# Nanobody Variants Against an Avidin/Streptavidin Protein: Worked Questions

Target sequence, which may be one domain of the full protein: MAMAQELTAMSAWVNQDGSTLYINSINAQGELTGSYINRAAGFACQNSPYPVNGWVFGTAISFSTKWLNSVESCNSITSWSGFYINTGGQGKISTLWQLVVNGSSSPSQILKGQDVFSQTSA
Starting nanobody sequence: QVQLVESGGGLVQAGGSLTLSCVASGRTSSIGSMGWFRQAPGKEREFVAAIRLSNGKLNYADSVKGRFTISRDDAKNTVYLQMNSLKPEETAVYYCAALLPVLSDWTPENVEYWGQGTQVTVSS

Here is the predicted structure of the unmutated complex.
Amino acid sequence: MAMAQELTAMSAWVNQDGSTLYINSINAQGELTGSYINRAAGFACQNSPYPVNGWVFGTAISFSTKWLNSVESCNSITSWSGFYINTGGQGKISTLWQLVVNGSSSPSQILKGQDVFSQTSA
Amino acid sequence: QVQLVESGGGLVQAGGSLTLSCVASGRTSSIGSMGWFRQAPGKEREFVAAIRLSNGKLNYADSVKGRFTISRDDAKNTVYLQMNSLKPEETAVYYCAALLPVLSDWTPENVEYWGQGTQVTVSS
Repeated sequence: MAMAQELTAMSAWVNQDGSTLYINSINAQGELTGSYINRAAGFACQNSPYPVNGWVFGTAISFSTKWLNSVESCNSITSWSGFYINTGGQGKISTLWQLVVNGSSSPSQILKGQDVFSQTSA
Repeated sequence: QVQLVESGGGLVQAGGSLTLSCVASGRTSSIGSMGWFRQAPGKEREFVAAIRLSNGKLNYADSVKGRFTISRDDAKNTVYLQMNSLKPEETAVYYCAALLPVLSDWTPENVEYWGQGTQVTVSS
């Protein structure tokens, strides 16, 4: 098959800011595990892995990280919701994300943005 | 929901020293870094110094390195700016500022909480 039709485990994805999503496993129920390394300029919690959990349903994908590891805490959670496509042999995951800092009390305090991930060699 | 209150400003001779304090109160869990900006008359606010509360990492503007020291007292939710060898051009209103935990870039646009400011005047 020249083109993939679905997301696969043991894969790596780099976004527009150089941040990397590693998808380690996707089970029969679509539960995703992995890790995320942030490299986005202007954000903290960079250059070390944070745990990722989420879901895959066909081309639909969601995943989240709690920004807590042995290196740094950013006292927040990011969730990405998006979709996988393959165009000309290039896999991409296009997402919208929301980030909530612990102690938020209004939806207007939720940070948001877009990340587009391109598949790379793991 | 976070209040930042500065103190310690005043009049000092060139070459002198001052210590500024900033006390944070309220929902302090939403603060990732605390620091200082200053604004001289007719100029834009400029970054001075900051400390990352999770790991103690320090950040200084080049113009103040070696003369200013930022420190903290976690028990009091307070940061201090020790200003030594002050120059007349450092006359400004000094503002305490705080960023959300997720941000690390010290621009005025990224500041979530501002203090009301304290005047520092350095006489020649």

The target is an avidin/streptavidin protein from Shewanella denitrificans; this family is best known for binding biotin. The binder is a nanobody, a single antibody domain that contacts its target mainly through three loops, CDR1, CDR2 and CDR3. Residues in both chains are numbered sequentially. Both the structures and the effects on binding are computed from models, and no experiment has tested them.

In the starting model, binder CDR3 does much of the work. P101 rests against target residues C74, N75 and V101, while V102 and L103 cover F43, with V102 also reaching L99. S104 and D105 follow the target loop at G42, F43 and A44. From CDR2, R52 forms a salt bridge with target E72, and S54 hydrogen-bonds to the same residue. CDR1 contributes R27, near G103 and S105, and S29, whose backbone hydrogen-bonds to N75. Framework residue Q1 also reaches S105.

Each variant below is compared with the baseline, meaning the best design so far. A variant that ranks better becomes the new baseline; otherwise the baseline stays as it is.

## 1. P101K

Q: Binder residue P101 is in CDR3. What happens when this compact, nonpolar proline becomes a long, positively charged lysine?

A: P101K is predicted to be very harmful, and the baseline stays. In the baseline, P101 packs against target residues C74, N75 and V101. The model cannot place K101 reliably there. A likely reason is that a charged side chain is a poor match for a contact that includes nonpolar V101.

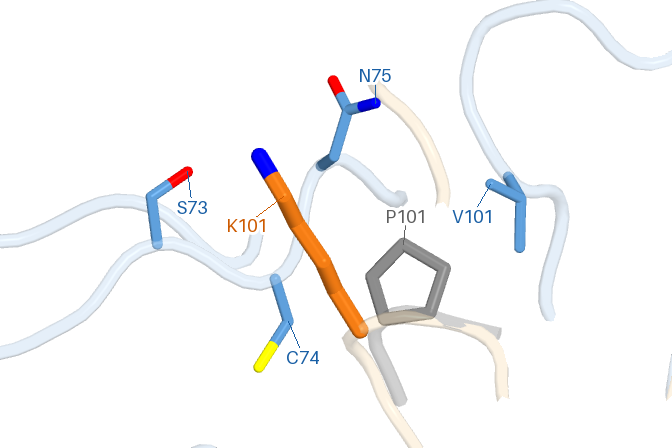
Close-up of P101K, with the old side chain in gray, the new one in orange and target residues S73, C74, N75 and V101 in blue. In every panel, a dashed line is a polar contact in that particular model; the text counts only contacts that most of the models share.

## 2. P101G/L103I

Q: Two CDR3 positions change together: P101 becomes glycine and L103 becomes isoleucine. How does the pair compare with the baseline?

A: It ranks worse, so the baseline is kept. P101 had packed on target C74, N75 and V101, and L103 on F43; neither replacement settles into a dependable position. Glycine has no side chain with which to replace the proline's contact, which may contribute. The two mutations are not separated here, so neither can be blamed alone.

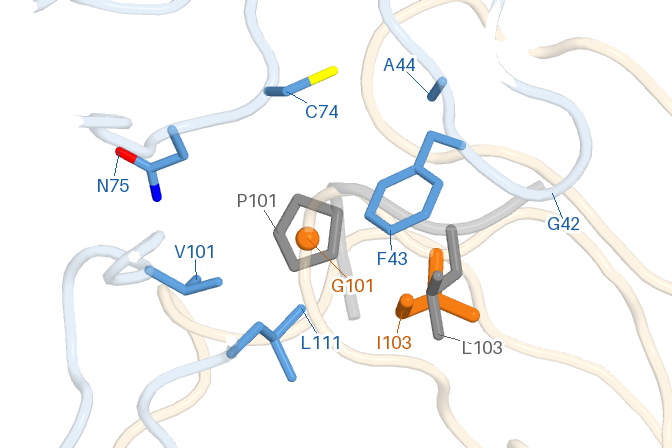
Close-up of P101G/L103I, with target residues G42, F43, A44, C74, N75, V101 and L111.

## 3. P101M/L103V

Q: What if the same two positions stay nonpolar, with methionine at 101 and valine at 103?

A: This variant strongly underperforms the baseline in silico and is not carried forward. The original P101 contact with C74, N75 and V101 and the L103 contact with F43 are both modeled without a trustworthy replacement. Since both new residues are nonpolar, greasy character alone seems not to be enough; shape and size may matter too. Which mutation costs more is unknown.

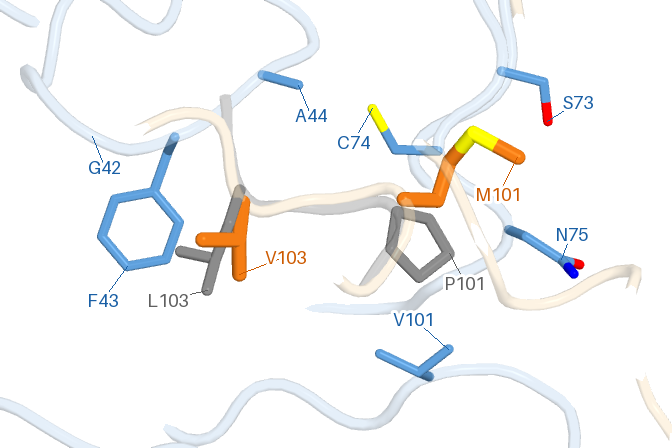
Close-up of P101M/L103V, with target residues G42, F43, A44, S73, C74, N75 and V101.

## 4. R52K/L103F

Q: In CDR2, R52 becomes lysine, keeping its positive charge. In CDR3, L103 becomes the larger, aromatic phenylalanine. What is the combined effect?

A: The predicted effect is negative, and the baseline does not move. R52 starts in a salt bridge with target E72, and L103 starts packed on F43. The model is unsure where K52 and F103 go. Lysine could in principle still pair with acidic E72, so the contacts do not explain the drop, nor do they show which mutation causes it.

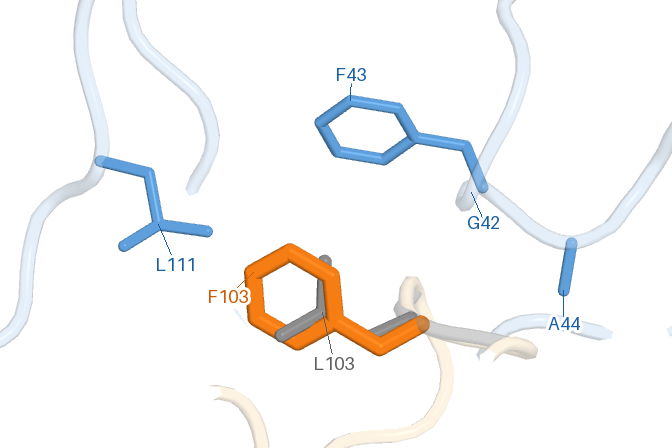
Close-up of L103F, with target residues G42, F43, A44 and L111.

## 5. S104N

Q: S104, in CDR3, becomes asparagine, which is also polar but larger. Does the baseline gain or lose?

A: Neither: the variant ranks about level, and the baseline is retained. The backbone pairing with target G42 remains, as does the packing on A44. What disappears is the serine side chain's hydrogen bonding to the backbone of G42 and F43. The contacts that survive probably carry most of this position's value, since losing the others costs little in the prediction.

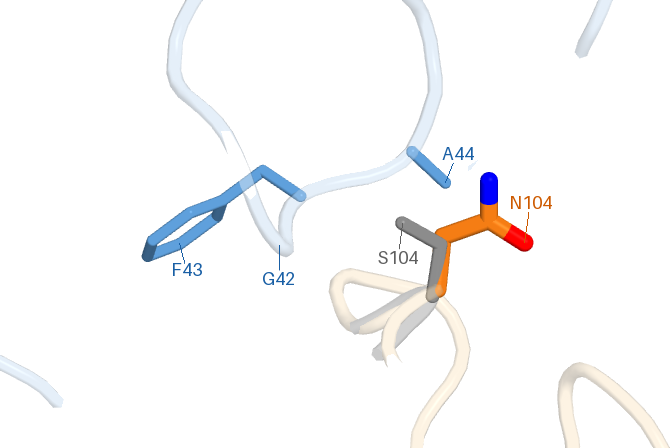
Close-up of S104N, with target residues G42, F43 and A44.

## 6. R52H/P101Q

Q: R52 in CDR2 becomes histidine, and P101 in CDR3 becomes glutamine. How does this double variant fare?

A: It is expected to be a much weaker binder, leaving the baseline in place. R52 had its salt bridge to target E72, and P101 its packing on C74, N75 and V101. Neither H52 nor Q101 is placed with confidence. Polar glutamine may suit the neighborhood of V101 less well than proline, but the pair cannot be split into separate effects.

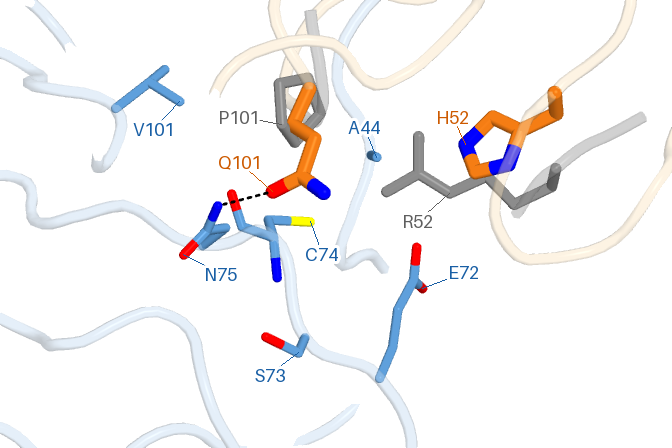
Close-up of P101Q/R52H, with target residues A44, E72, S73, C74, N75 and V101.

## 7. L103A

Q: L103 in CDR3 is cut down to alanine, with no other mutation. What does the smaller side chain do?

A: The change looks harmless, with a ranking about equal to the baseline, which stays. L103 loses its packing on target F43, and A103 only grazes G42 and A44. D105 also loses its contact with G42. Meanwhile, the R52 side chain gains a hydrogen bond to the backbone of S73, and S54 packs on S73. These gains may offset the losses.

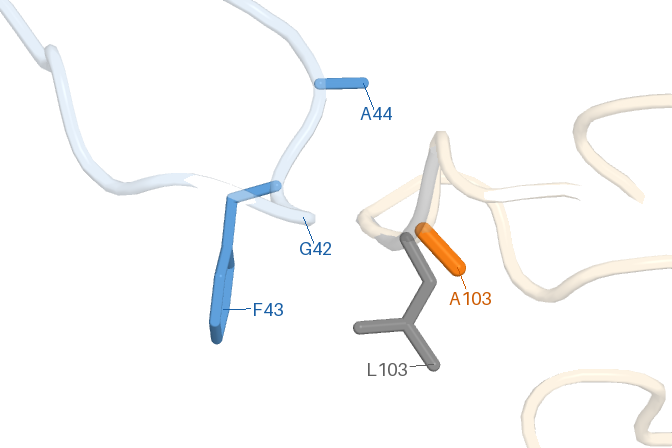
Close-up of L103A, with target residues G42, F43 and A44.

## 8. S54N/N55D

Q: Two neighboring CDR2 residues change: S54 becomes asparagine, and N55 becomes negatively charged aspartate. What follows?

A: The variant ranks far worse and is set aside. In the baseline, S54 hydrogen-bonds to target E72, while N55 has only marginal contact with that residue. The new side chains have no reliable modeled placement. Adding a negative charge near acidic E72 could cause repulsion, though S54N may share the blame.

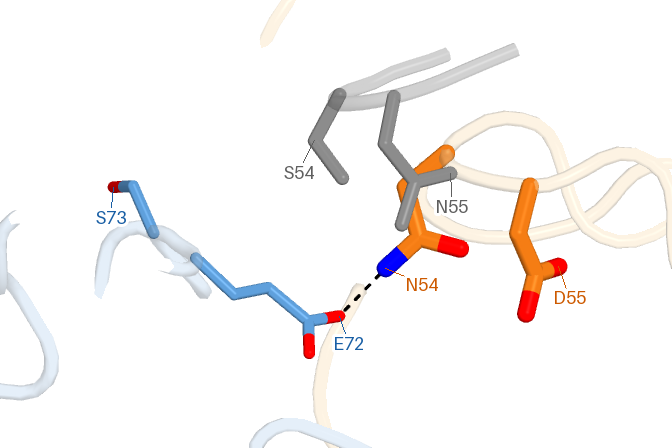
Close-up of S54N/N55D, with target residues E72 and S73.

## 9. N55W

Q: What happens when N55 alone becomes tryptophan, a large aromatic residue?

A: N55W is predicted to be harmful, so the baseline holds. The original asparagine only brushes target E72, leaving little contact to lose. W55 does not find a well-defined position. One plausible reading is that a bulky, mostly nonpolar side chain has no suitable partner beside charged E72.

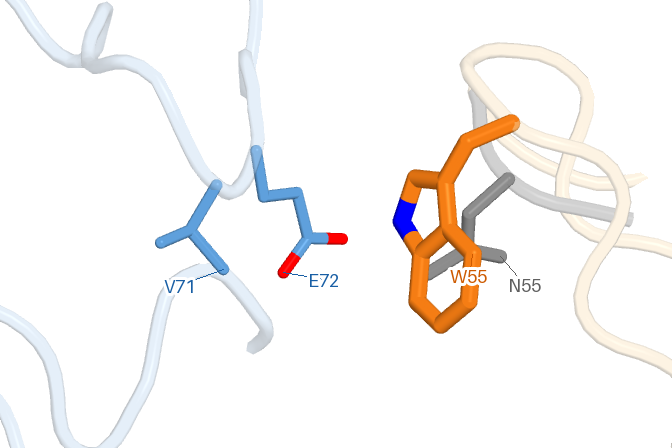
Close-up of N55W, with target residues V71 and E72.

## 10. L100F

Q: L100 in CDR3 becomes phenylalanine, exchanging a branched nonpolar side chain for an aromatic one. How does it rank?

A: L100F outperforms the baseline in silico and becomes the new baseline. L100 had only slight contact with target L111, whereas F100 packs on V101, Q109 and L111. Elsewhere, R27 now packs on S105, S30 packs on G103, and E112 hydrogen-bonds to Q109. The R27 side chain's hydrogen bond to the G103 backbone and the S104 packing on A44 are lost. The larger nonpolar surface probably helps by covering V101 and L111.

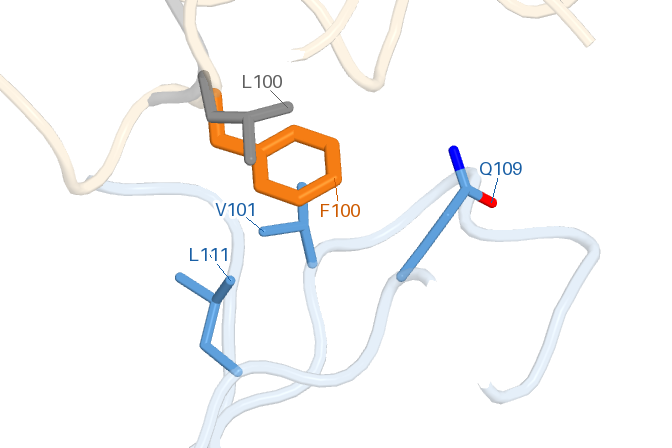
Close-up of L100F, with target residues V101, Q109 and L111.

## 11. L103S/D105S

Q: With F100 now in the baseline, L103 and D105 in CDR3 both become serine. What do two small, polar residues do here?

A: The predicted effect is strongly negative, and the F100 baseline continues. L103 had packed on target F43, and D105 on G42; neither serine has a confident placement. Serine offers little nonpolar surface to F43. Yet L103A, tested earlier by itself, was roughly neutral, so the damage may depend on D105S or on the combination.

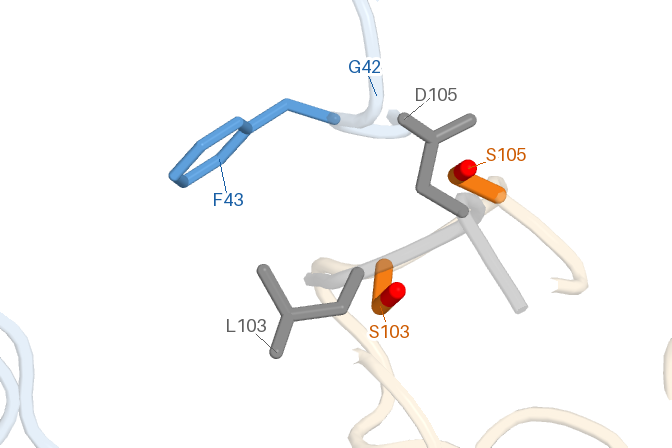
Close-up of L103S/D105S, with target residues G42 and F43.

## 12. L103W/D105Y

Q: What if the same two positions instead become large and aromatic, with tryptophan at 103 and tyrosine at 105?

A: This variant ranks better, and both mutations enter the baseline alongside F100. L103 had packed on target F43 alone; W103 packs on F43 and L111. D105 had packed on G42; Y105 packs on A41 and G42 and adds a backbone-to-backbone hydrogen bond with G42. Broader aromatic surfaces likely suit this patch, but the gain belongs to the pair, since neither mutation is tested alone.

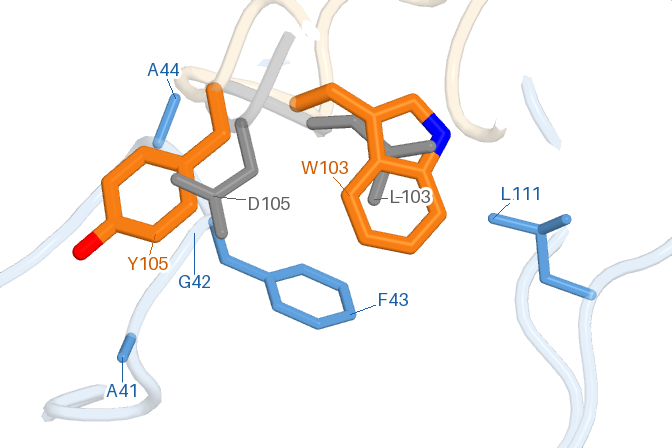
Close-up of L103W/D105Y, with target residues A41, G42, F43, A44 and L111.

## 13. S30G/Y113Q

Q: In CDR1, S30 becomes glycine; in CDR3, Y113 becomes glutamine. What is the result against the new baseline?

A: The double variant is expected to be a much weaker binder, so the baseline is unchanged. S30 had packed on target G103, and Y113 had hydrogen-bonded to Q109. The model gives no firm position for either replacement. Glycine removes the serine side chain, and glutamine removes an aromatic ring, but this test cannot say which loss matters more.

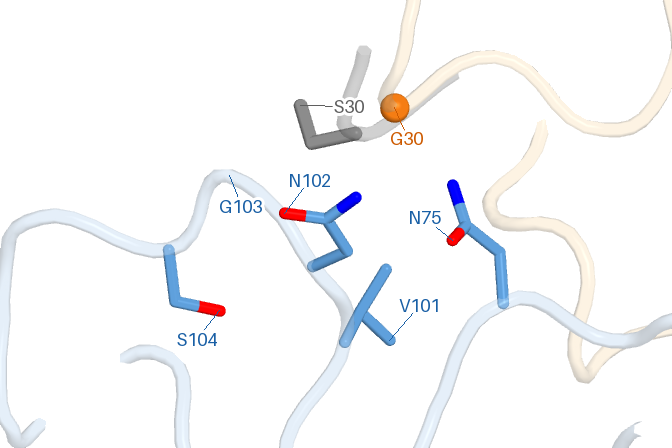
Close-up of S30G, with target residues N75, V101, N102, G103 and S104.

## 14. Y113H

Q: Y113 now changes alone, to histidine. Can this smaller, polar ring take its place?

A: Y113H ranks worse, and tyrosine remains in the baseline. The starting side chain hydrogen-bonds to target Q109, while H113 keeps no stable contact with the target. Histidine is capable of hydrogen bonding, but its different size may leave it poorly matched to Q109.

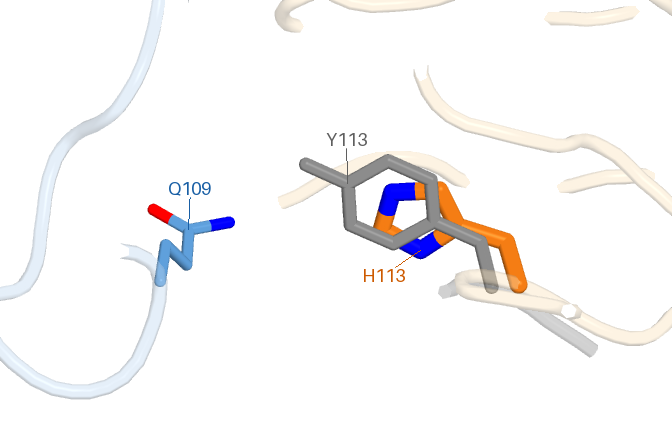
Close-up of Y113H, with target residue Q109.

## 15. R27T

Q: R27 in CDR1 becomes threonine, which is shorter and uncharged. Does the baseline notice?

A: Barely, if at all: the variant ranks about the same, and R27 is kept. Arginine packs on target S105, while the threonine side chain hydrogen-bonds to the backbone of G103. One modest contact seems to be exchanged for another, which suggests that the positive charge is not essential here.

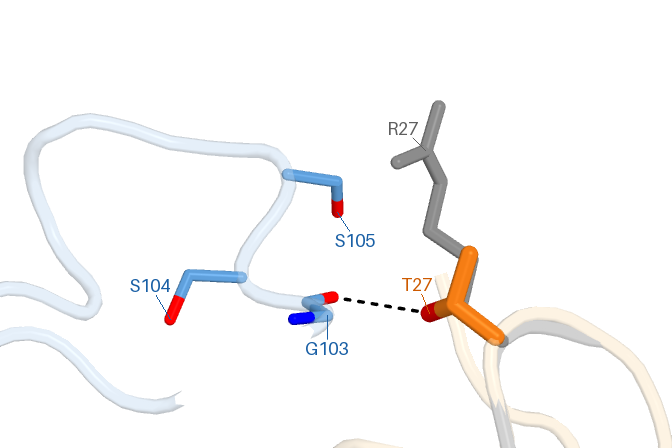
Close-up of R27T, with target residues G103, S104 and S105.

## 16. S30L/P101D

Q: S30 in CDR1 becomes leucine, and P101 in CDR3 becomes aspartate. How does the variant compare?

A: It is predicted to be very harmful, and the baseline stays. L30 still packs on target G103, but D101 keeps only C74 and loses N75 and V101. R27 gains a hydrogen bond to S105, and the R52 side chain gains one to the S73 backbone. Against that, S29 loses its backbone bond to N75, Y105 its backbone pairing with G42, and E112 its bond to Q109. Aspartate's charge probably suits V101 poorly, although S30L could also contribute.

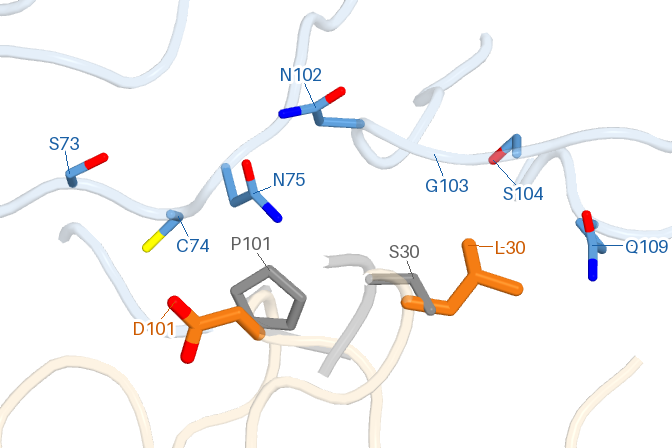
Close-up of P101D/S30L, with target residues S73, C74, N75, N102, G103, S104 and Q109.

## 17. F100P/P101V

Q: Two adjacent CDR3 residues change: F100 becomes proline, and P101 becomes valine. What happens?

A: The variant ranks far worse, and the baseline is kept. F100 had packed on target V101 and Q109, and P101 on C74, N75 and V101. Neither new side chain is modeled in a secure position. Proline lacks the aromatic surface of phenylalanine, which may explain part of the drop; the share due to P101V remains open.

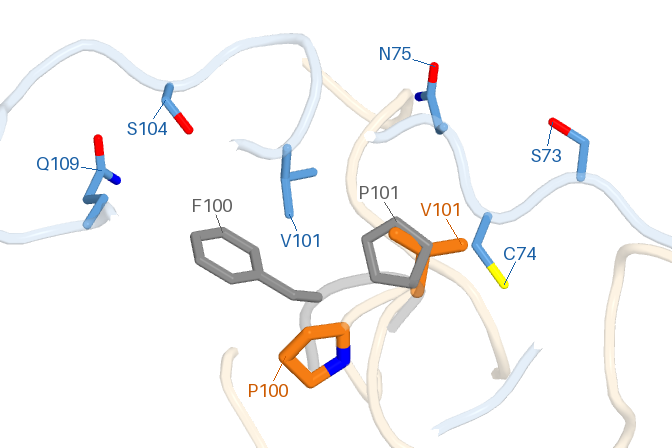
Close-up of P101V/F100P, with target residues S73, C74, N75, V101, S104 and Q109.

## The final design

The overall best design is the baseline carrying L100F, L103W and D105Y. It ranks far better than the starting nanobody in silico, with moderate confidence in its predicted interface.

Final nanobody sequence: QVQLVESGGGLVQAGGSLTLSCVASGRTSSIGSMGWFRQAPGKEREFVAAIRLSNGKLNYADSVKGRFTISRDDAKNTVYLQMNSLKPEETAVYYCAALFPVWSYWTPENVEYWGQGTQVTVSS

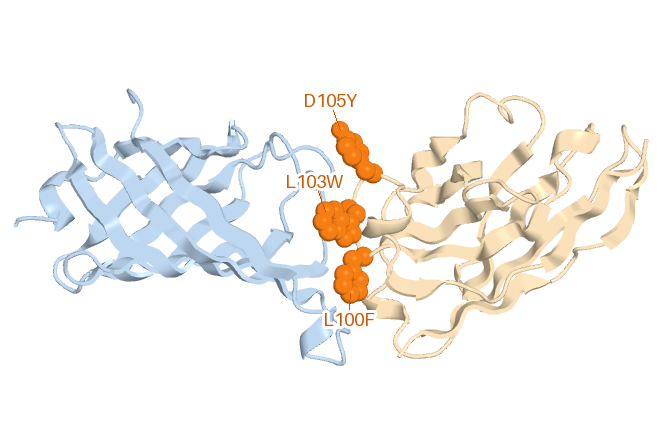
The whole final complex, with the target in pale blue, the binder in pale orange and the side chains that differ from the start shown as orange spheres.

## What this target wants from a binder

The predictions favor a CDR3 that brings broad nonpolar and aromatic surface to the target. Position 100 favors phenylalanine, which packs on V101 and Q109 in the final model. Positions 103 and 105 favor tryptophan and tyrosine as a pair, covering F43, L111, A41 and G42. Their separate contributions are unknown, and alanine at 103 is roughly neutral in the original setting.

Proline is the safest choice at 101, against C74, N75 and V101. Every variant that replaces it ranks worse, whether the new residue is charged, polar, nonpolar or glycine, though only lysine is tested alone. Tyrosine is favored at 113 for its bond to Q109, with histidine the isolated evidence. At 104, a polar residue that preserves the backbone pairing with G42 appears sufficient, as serine and asparagine rank alike.

In CDR2, it is prudent to keep arginine at 52, opposite acidic E72, although its replacements were tested only alongside other mutations. Near the same glutamate, the predictions speak against tryptophan at 55 and advise caution with added negative charge. CDR1 gives looser guidance: position 27 tolerates arginine or threonine, while serine at 30 is worth keeping, because both variants that change it rank far worse, each with a second mutation that may be responsible.